# A nanobody against a YlxR family protein

The target was a YlxR family protein from Geodermatophilaceae, possibly a single domain of it, and the binder was a 117-residue nanobody. All structures and effects described here came from computation rather than experiment.

Target sequence: MLSDGVPHARTAAAGEEGSRVNPRTCIGCRRTADASELIRIVVDAADPGLVRVDLRRRLPGRGAHLHPTATCLEAATRKRAFVRALRTGSPVRTAEVERYVAEAHSSPTSNRDPIGDGSR

Starting design: QVQLQESGGGLVQPGGSLRLSCAASGFTPDYYSLRWYRQAPGEEREFVAFILWGVGRTNYADSVKGRFTISRDNGKNTLYLQMNSLKPEDTAVYFCVAKDVSNRYSWGQGTQVTVSS

Modelled complex:
């Protein structure tokens, strides 16, 4: 069933978007996308409870992939997908992922956001 | 729901520059990338560039790397495509596109770019 309005032409195909085809499954929604469209997350090398965002895909260790949306983050958290996908024995702290997803839904500015002043 | 309206197309000489804009609204939380596609007469639509939501990653088709720059305005939900060093081969209708986690694409109506001497 063709469901997304691009008739399966592989959209100019997943590989033609300036990156090689490299499908990965989002641990939140369980759908597949090219790795370039997902964020890679890993356990920190020094802190086995800390989950890091690996924007450049260079950090060592087992990685998991996630759409940068609040919906997928919430689903991954609810399903305990971070622990399972990263195969860590420690409870995980996902604050860095949460911050990244929150920033993905806000605009970066040339000025610092007004914080705590209520007047800016 | 998603509304995408392109503007800024026109006629330009080879080697010239043009900036396309896309006013975008109506997103649900499941959208995560904004994109440009193009279609020349008689050809299939071709990927040009995408930007992930927020401060995220960009990606470009090889044919436009180094010449085109995709960006977003932080205050207006506006997507841009700066096109430099234009060639006749860049002549096409350019579409603003939004993609959600279900791989659903929402398309604008397109704006014509013509590169001709």
């Amino acid at each position: 069933m063709l469901s997304d309005g691009v008739p399966h032409a592989r959209t100019a195909a997943a590989g033609e978007e300036g990156s090689r085809v490299n499908p990965r499954t989002c641990i939140g929604c369980r759908r597949t996308a090219d790795a370039s469209e997902l964020i890679r997350i890993v356990v920190d090398a020094a802190d086995p409870g800390l989950v890091r965002v690996d924007l450049r895909r260079r950090l060592p260790g087992r990685g998991a992939h996630l759409h940068p949306t609040a919906t997928c983050l919430e689903a991954a958290t609810r399903k305990r997908a971070f622990v399972r996908a990263l195969r860590t024995g420690s409870p995980v702290r996902t604050a860095e992922v949460e911050r990244y997803v929150a920033e993905a839904h806000s605009s970066p500015t040339s000025n610092r956001d007004p914080i705590g002043d209520g007047s800016r | 729901q998603v509304q995408l309206q392109e503007s800024g197309g026109g006629l330009v000489q080879p080697g010239g520059s043009l900036r396309l804009s896309c006013a975008a609204s109506g997103f649900t939380p499941d959208y995560y990338s904004l994109r440009w596609y193009r279609q020349a007469p008689g050809e299939e639509r071709e990927f040009v560039a995408f930007i992930l939501w927020g401060v995220g990653r960009t990606n470009y088709a090889d044919s436009v790397k180094g010449r085109f720059t995709i960006s977003r305005d932080n205050g207006k939900n506006t997507l841009y495509l700066q096109m430099n060093s234009l060639k006749p081969e860049d002549t096409a209708v350019y579409f603003c596109v939004a993609k959600d986690v279900s791989n659903r694409y929402s398309w604008g109506q397109g704006t014509q770019v013509t590169v001709s001497s």

Residues are numbered sequentially along each chain, without an antibody numbering scheme.

The starting design gathered several side chains around the target's helical Glu37. The binder's Arg35 and Lys99 formed salt bridges to it, Tyr32 hydrogen-bonded to it, and Phe50 and Leu52 lay against it. Nearby, the binder's Asp30 hydrogen-bonded to target Thr71, Arg57 bound the backbone of target Ser36 and Leu38, and Val101 rested against target His67 and Cys72. This design served as the first lead, and each variant was built on the current lead and compared with it.

1. Checked in silico, L52D/K99E/Y105G looked like a severe downgrade. The binder's Leu52 and Lys99 had both met target Glu37, and Tyr105 had covered target Asp4 and Val6. The variant could not be placed reliably. Two new carboxylates beside a glutamate would be expected to repel it, although the loss of the tyrosine ring may also have mattered.

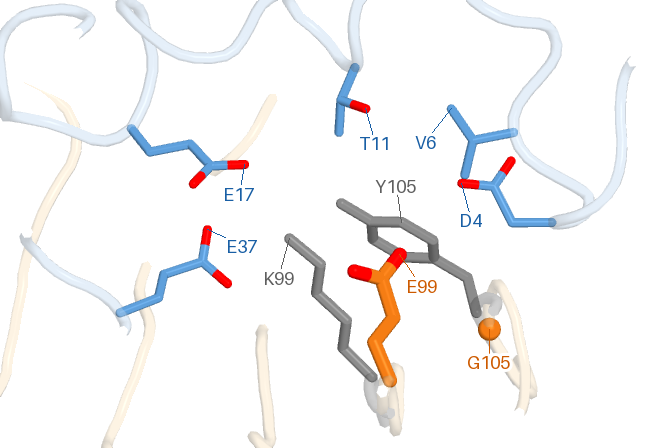
Y105G and K99E laid onto the earlier pose near target Asp4, Val6 and Glu37, with old side chains in gray, new ones in orange and target residues in blue. Throughout, dashed lines are the polar contacts of just the one model drawn; the discussion ignores those that don't recur across predictions.

2. With Y32H/R57K/R104P in the sequence, predicted affinity was lower. The binder adopted a different pose: His32 lay against target Tyr100 and Glu103 instead of Glu37, His67 and Pro68, while Lys57 bonded to the backbone of target Ala104 instead of Ser36 and Leu38. Binder position 104 made no lasting contact either way. Keeping a ring and a positive charge did not preserve the original arrangement.

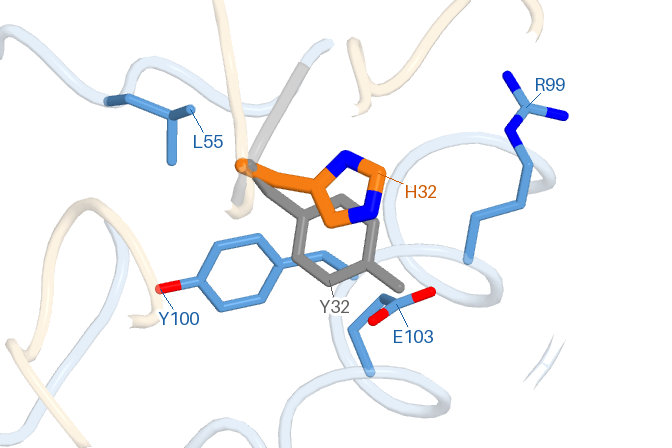
Y32H near target Tyr100 and Glu103, with the old binder laid onto the new pose.

3. The V101I variant showed reduced predicted binding. Valine in CDR3 had fitted against target His67 and Cys72, whereas isoleucine, in a different pose, touched target Glu96 and bonded through its backbone to target Arg99. The original site may have had little room for an extra carbon.

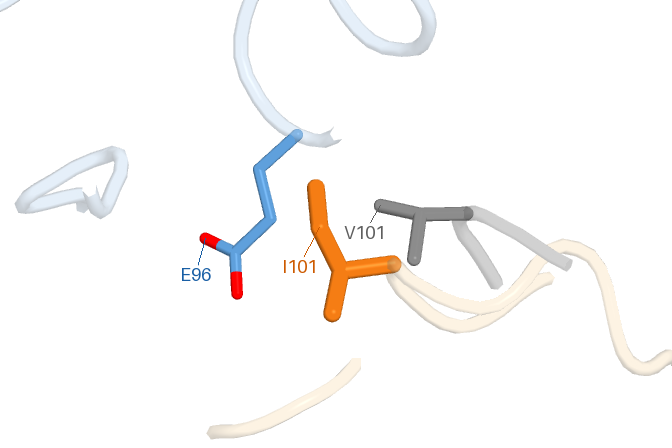
V101I near target Glu96, with the old binder laid onto the new pose.

4. In silico, P29L looked much worse for binding, and no dependable pose emerged. The binder's Pro29 had only grazed target Thr69, Thr71 and His105, so its contacts do not explain the loss. Proline restricts the backbone and may have held CDR1 in a useful shape.

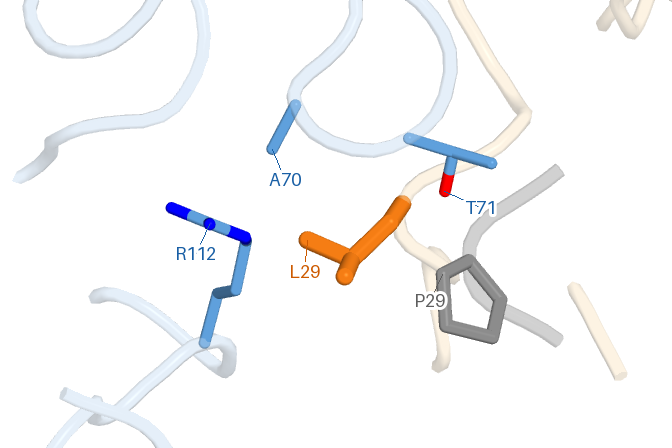
P29L near target Ala70, Thr71 and Arg112.

5. Once L52Q/V101E/Y105S was introduced, expected affinity fell sharply and the pose became uncertain. Polar side chains replaced the binder's leucine against target Glu37, its valine against His67 and Cys72, and its tyrosine against Asp4 and Val6. Burying polar groups without partners is costly, which could account for the result, but no swap could be singled out.

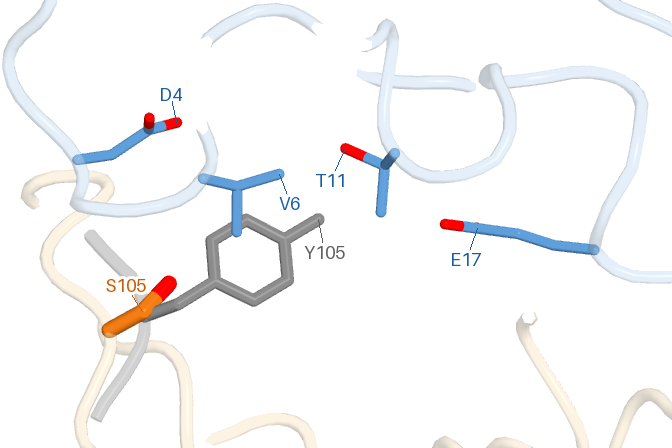
Y105S laid onto the earlier pose near target Asp4 and Val6.

6. The R57T/K99N/Y105S variant showed greatly reduced binding in the model, with no trustworthy placement. Threonine probably lacked the reach with which the binder's Arg57 had bonded to the backbone of target Ser36 and Leu38. Neutral asparagine could not reproduce Lys99's salt bridge to target Glu37, and serine offered little of Tyr105's surface.

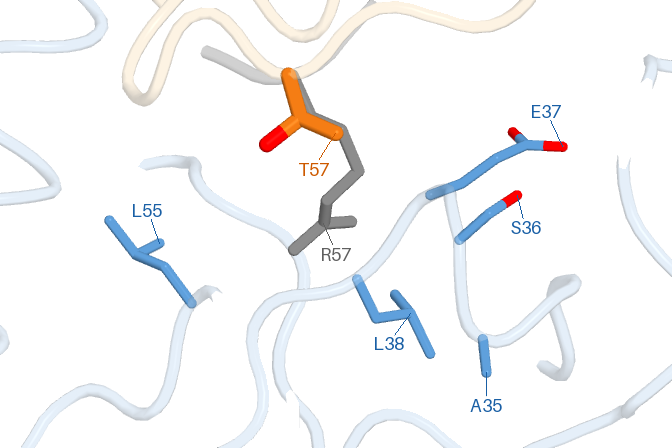
R57T laid onto the earlier pose near target Ser36, Glu37 and Leu38.

7. Evaluated computationally, D30E amounted to a major downgrade. The binder's Asp30 had hydrogen-bonded to target Thr71, and the glutamate version found no reliable pose. Since the charge was unchanged, the result suggests that this CDR1 position depended on the length and geometry of aspartate.

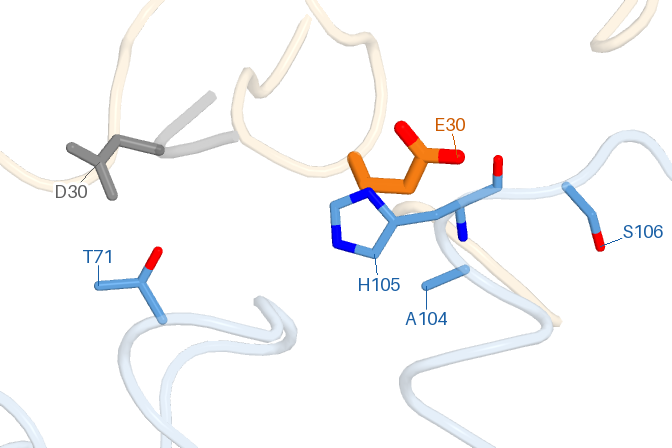
D30E laid onto the earlier pose near target Thr71 and His105.

8. With D30Y/V101Y/N103H in place, predicted affinity was far lower. Bulky rings replaced both the binder's aspartate at target Thr71 and its valine at His67 and Cys72, while Asn103 had merely brushed target Thr32. No clear complex resulted. Crowding is a plausible cause, given that smaller enlargements at binder positions 30 and 101 had each fared poorly.

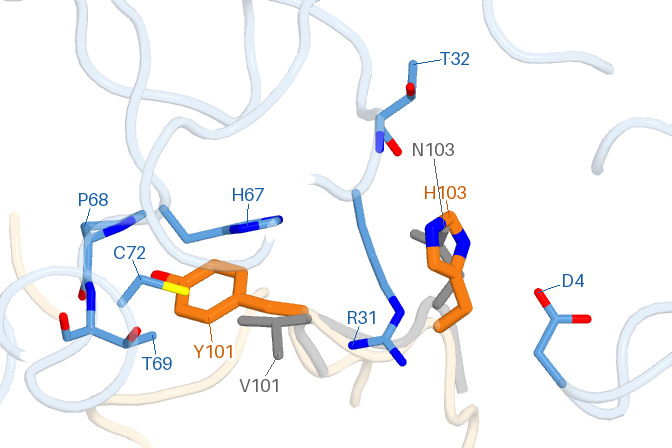
V101Y and N103H laid onto the earlier pose near target Thr32, His67 and Cys72.

9. The Y31M/Y32R/R57I variant showed much weaker modelled binding and an unresolved pose. The binder's Tyr31 had been peripheral, but Tyr32 had both hydrogen-bonded to target Glu37 and lain against His67 and Pro68. Arginine might suit the glutamate yet lacks that ring, and the isoleucine side chain cannot donate the hydrogen bonds that Arg57 had made to the target backbone.

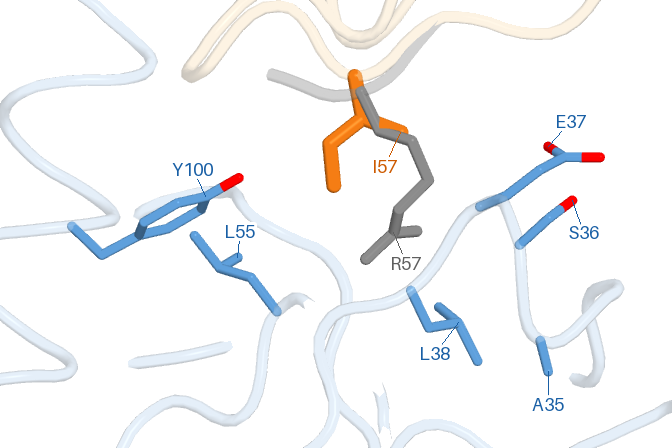
R57I laid onto the earlier pose near target Ser36, Leu38 and Leu55.

10. Checked in silico, R35K/V101N/N103H looked like a steep step down, without a credible pose. The binder's Arg35 had bridged target Glu17 and Glu37, a task that lysine's single amino group may perform less well than a broad guanidinium. Asparagine also put a polar amide where valine had met target His67 and Cys72. The share of each swap remained unknown.

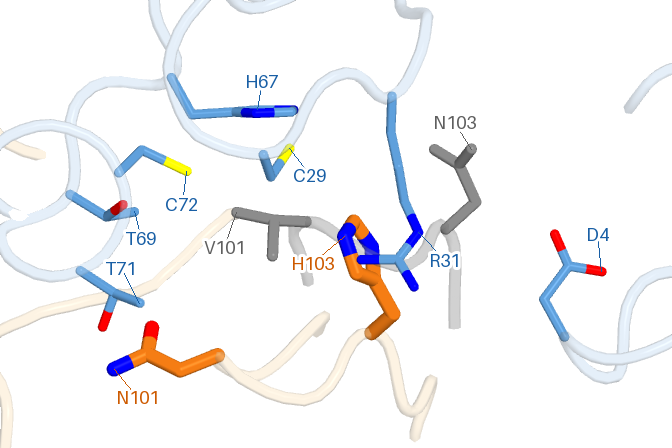
V101N and N103H laid onto the earlier pose near target Arg31, His67 and Cys72.

11. Once L52I/G54N/V55I was in the sequence, predicted affinity was higher, and this variant became the current lead. In CDR2, Ile52 kept leucine's contact with target Glu37. Where glycine had hardly reached the target, Asn54 hydrogen-bonded to its Pro68 backbone and His105 and lay against Pro68 and Ala104. Where valine had made no lasting contact, Ile55 met target Ile39, Pro68 and Tyr100. The pose shifted, bringing binder Asn103 into a hydrogen bond with the target Thr32 backbone and drawing Tyr32 away from Pro68. Filling unused space with a polar and a hydrophobic side chain probably helped, though the swaps were not tested separately.

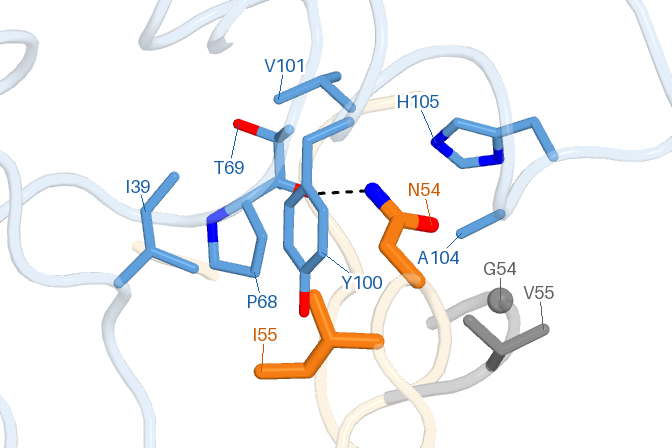
G54N and V55I near target Ile39, Pro68, Tyr100, Ala104 and His105.

12. The V101P variant showed a large drop in computed binding. The valine had still rested against target His67 and Cys72, but with proline the binder could not be positioned reliably. Proline is similar in size, yet it changes the side-chain shape and constrains the backbone, and either effect could have spoiled the fit of CDR3.

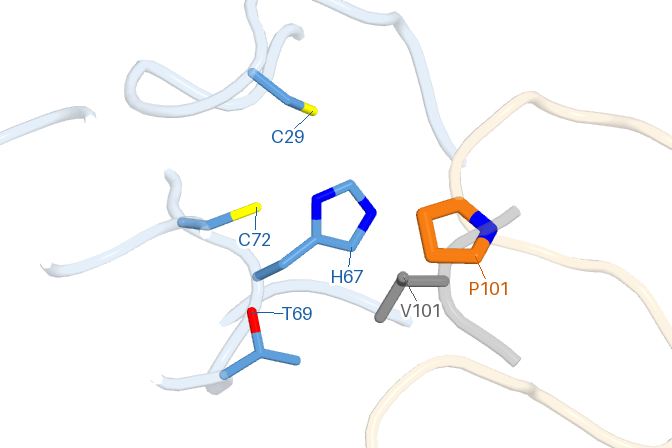
V101P near target Cys29, His67, Thr69 and Cys72.

13. In silico, W53I looked like an upgrade, and it was carried forward into the current lead. By then the binder's Trp53 only skimmed target Ala104, and isoleucine made no persistent contact. As the pose shifted, binder Ile55 traded target Tyr100 for Leu55, binder Arg57 gained a hydrogen bond to the backbone of that leucine, and Ser102 stopped leaning on target Arg31. The benefit seemed indirect: removing a bulky ring may have let CDR2 settle differently.

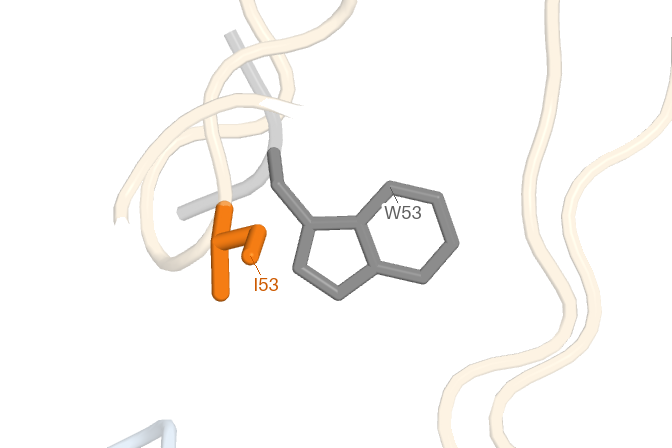
W53I, with no target residue close enough to be drawn.

14. With Y32R/N54G/I55V installed, expected affinity was far lower and no pose was convincing. Two swaps restored the smaller starting residues, giving up Asn54's hydrogen bonds to the backbone of target Pro68 and Ala104 and shortening the side chain against target Ile39 and Leu55. The third removed the binder's tyrosine from Glu37 and His67, so the loss could not be assigned to the reversions alone.

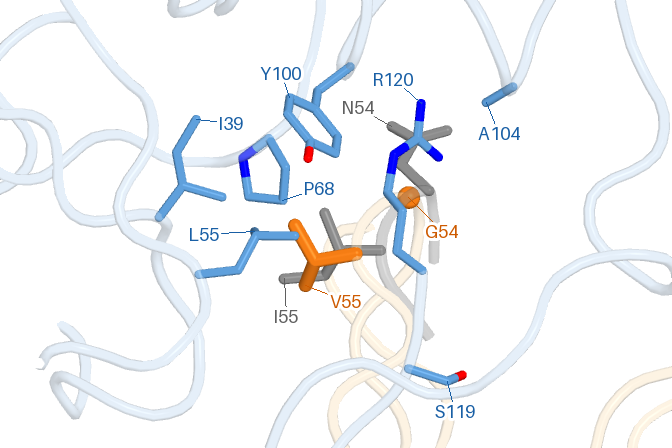
N54G and I55V laid onto the earlier pose near target Ile39, Leu55, Pro68 and Ala104.

15. The P29D/Y32D/R57H variant showed strongly reduced predicted binding, with its placement in doubt. It lost the CDR1 proline and set an aspartate where Tyr32 had bonded to the acidic target Glu37. The binder's Arg57 had lain close to the target's own Arg57. Histidine might ease that repulsion, but was probably too short to keep the bonds to the backbone of target Ser36, Leu38 and Leu55.

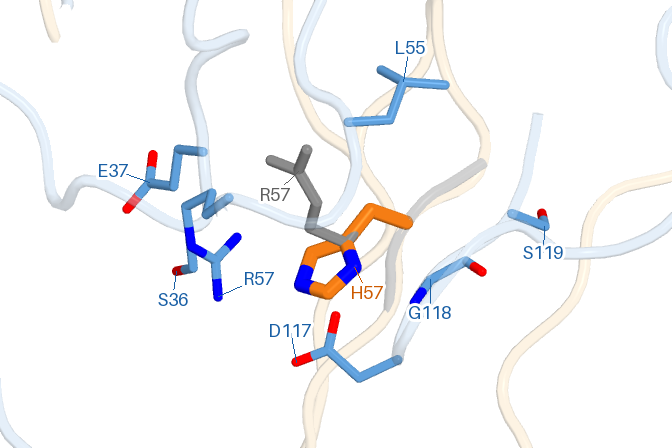
R57H laid onto the earlier pose near target Ser36, Leu55 and Arg57.

16. Assessed by computation, V101L looked like a heavy loss. Leucine retained valine's contacts with target His67 and Cys72 and also reached Thr71. However, the pose shifted, binder Asp30 lost its hydrogen bond to Thr71, and binder Ile55 left target Ile39 and Leu55 for Pro68 and Tyr100. A local gain in contact apparently came at the expense of the fit elsewhere.

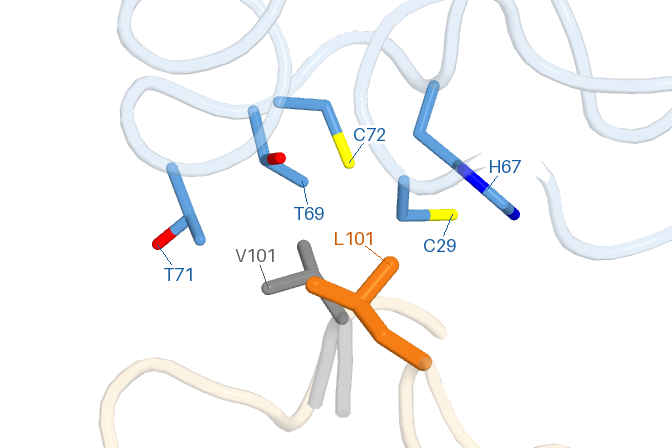
V101L near target His67, Thr71 and Cys72.

17. Once Y32V/N54V/I55T was present, modelled affinity dropped steeply, leaving no well-defined complex. Valine side chains could supply neither the binder's Tyr32 hydrogen bond to target Glu37 nor Asn54's bonds to the target backbone. Threonine offered a smaller, more polar surface to target Ile39 and Leu55. Any of these mismatches could have contributed.

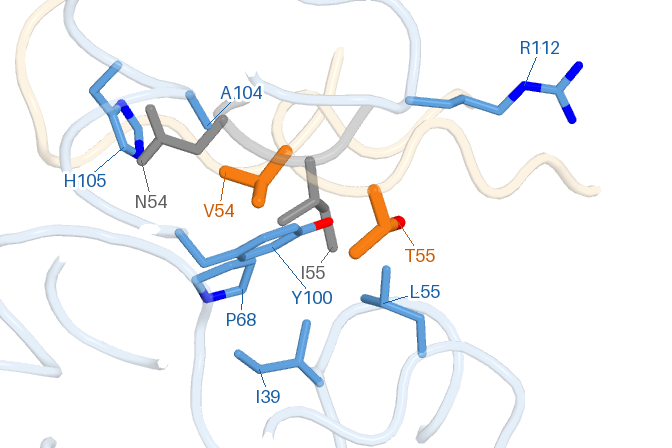
N54V and I55T near target Ile39, Leu55, Pro68 and Ala104.

18. The R35S/F50N/R57D variant showed far poorer predicted binding and no secure pose. It removed the binder's Arg35 salt bridge and Phe50 ring from target Glu37. Aspartate might in principle attract the target's Arg57, but it could not donate the hydrogen bonds that the binder's arginine had made to the target backbone.

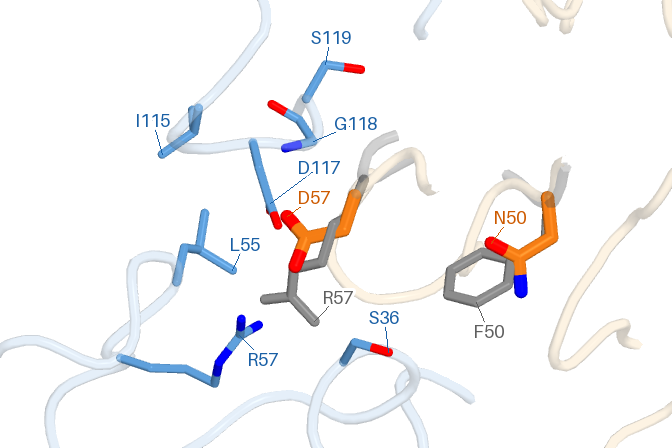
R57D and F50N laid onto the earlier pose near target Ser36, Leu55 and Arg57.

19. Checked in silico, D30F/Y32F/I55Q looked like a large downgrade, and its pose could not be established. The phenylalanines lacked the groups with which the binder's Asp30 and Tyr32 had bonded to target Thr71 and Glu37, while glutamine brought an amide to the hydrophobic target Ile39 and Leu55. The importance of the tyrosine hydroxyl alone remained untested.

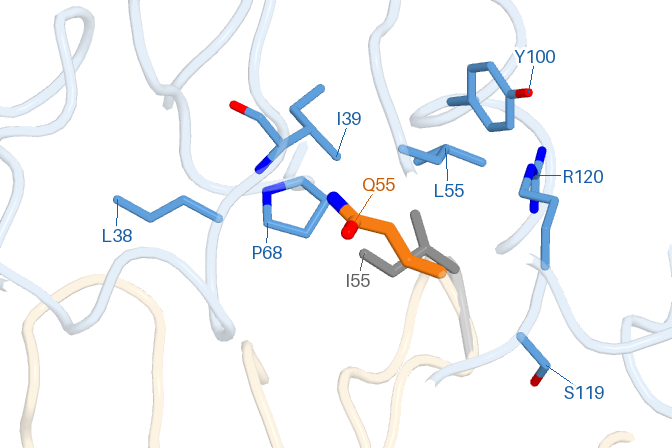
I55Q laid onto the earlier pose near target Ile39 and Leu55.

The best design overall was variant 13, which carried L52I/W53I/G54N/V55I, all in CDR2. It was predicted to bind far better than the starting design, although its modelled interface was only moderately certain.

Final design: QVQLQESGGGLVQPGGSLRLSCAASGFTPDYYSLRWYRQAPGEEREFVAFIIINIGRTNYADSVKGRFTISRDNGKNTLYLQMNSLKPEDTAVYFCVAKDVSNRYSWGQGTQVTVSS

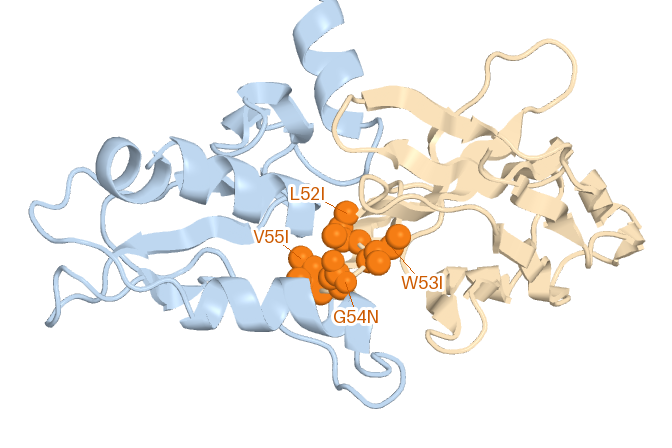
The whole final complex, with the target in pale blue, the binder in pale orange and the side chains that differ from the start as orange spheres.

The predictions favored a binder that surrounds target Glu37 with positive charges at Arg35 and Lys99, a hydrogen-bonding ring at Tyr32, and nonpolar cover from Phe50 and Ile52. In CDR2 they favored side-chain donors for the target backbone at Asn54 and Arg57, a hydrophobic Ile55 against target Ile39 and Leu55, and isoleucine over tryptophan at position 53. Much of this rests on contacts and combined swaps, so the individual contributions are inferred.

Single swaps gave firmer guidance: the models preferred Pro29 to leucine, the short Asp30 to glutamate at target Thr71, and the compact Val101 to isoleucine, leucine or proline at target His67 and Cys72. The predictions argued against adding acids near target Glu37, stripping hydrogen-bond donors from the interface, placing polar groups on its hydrophobic patches, and enlarging side chains that already fit closely.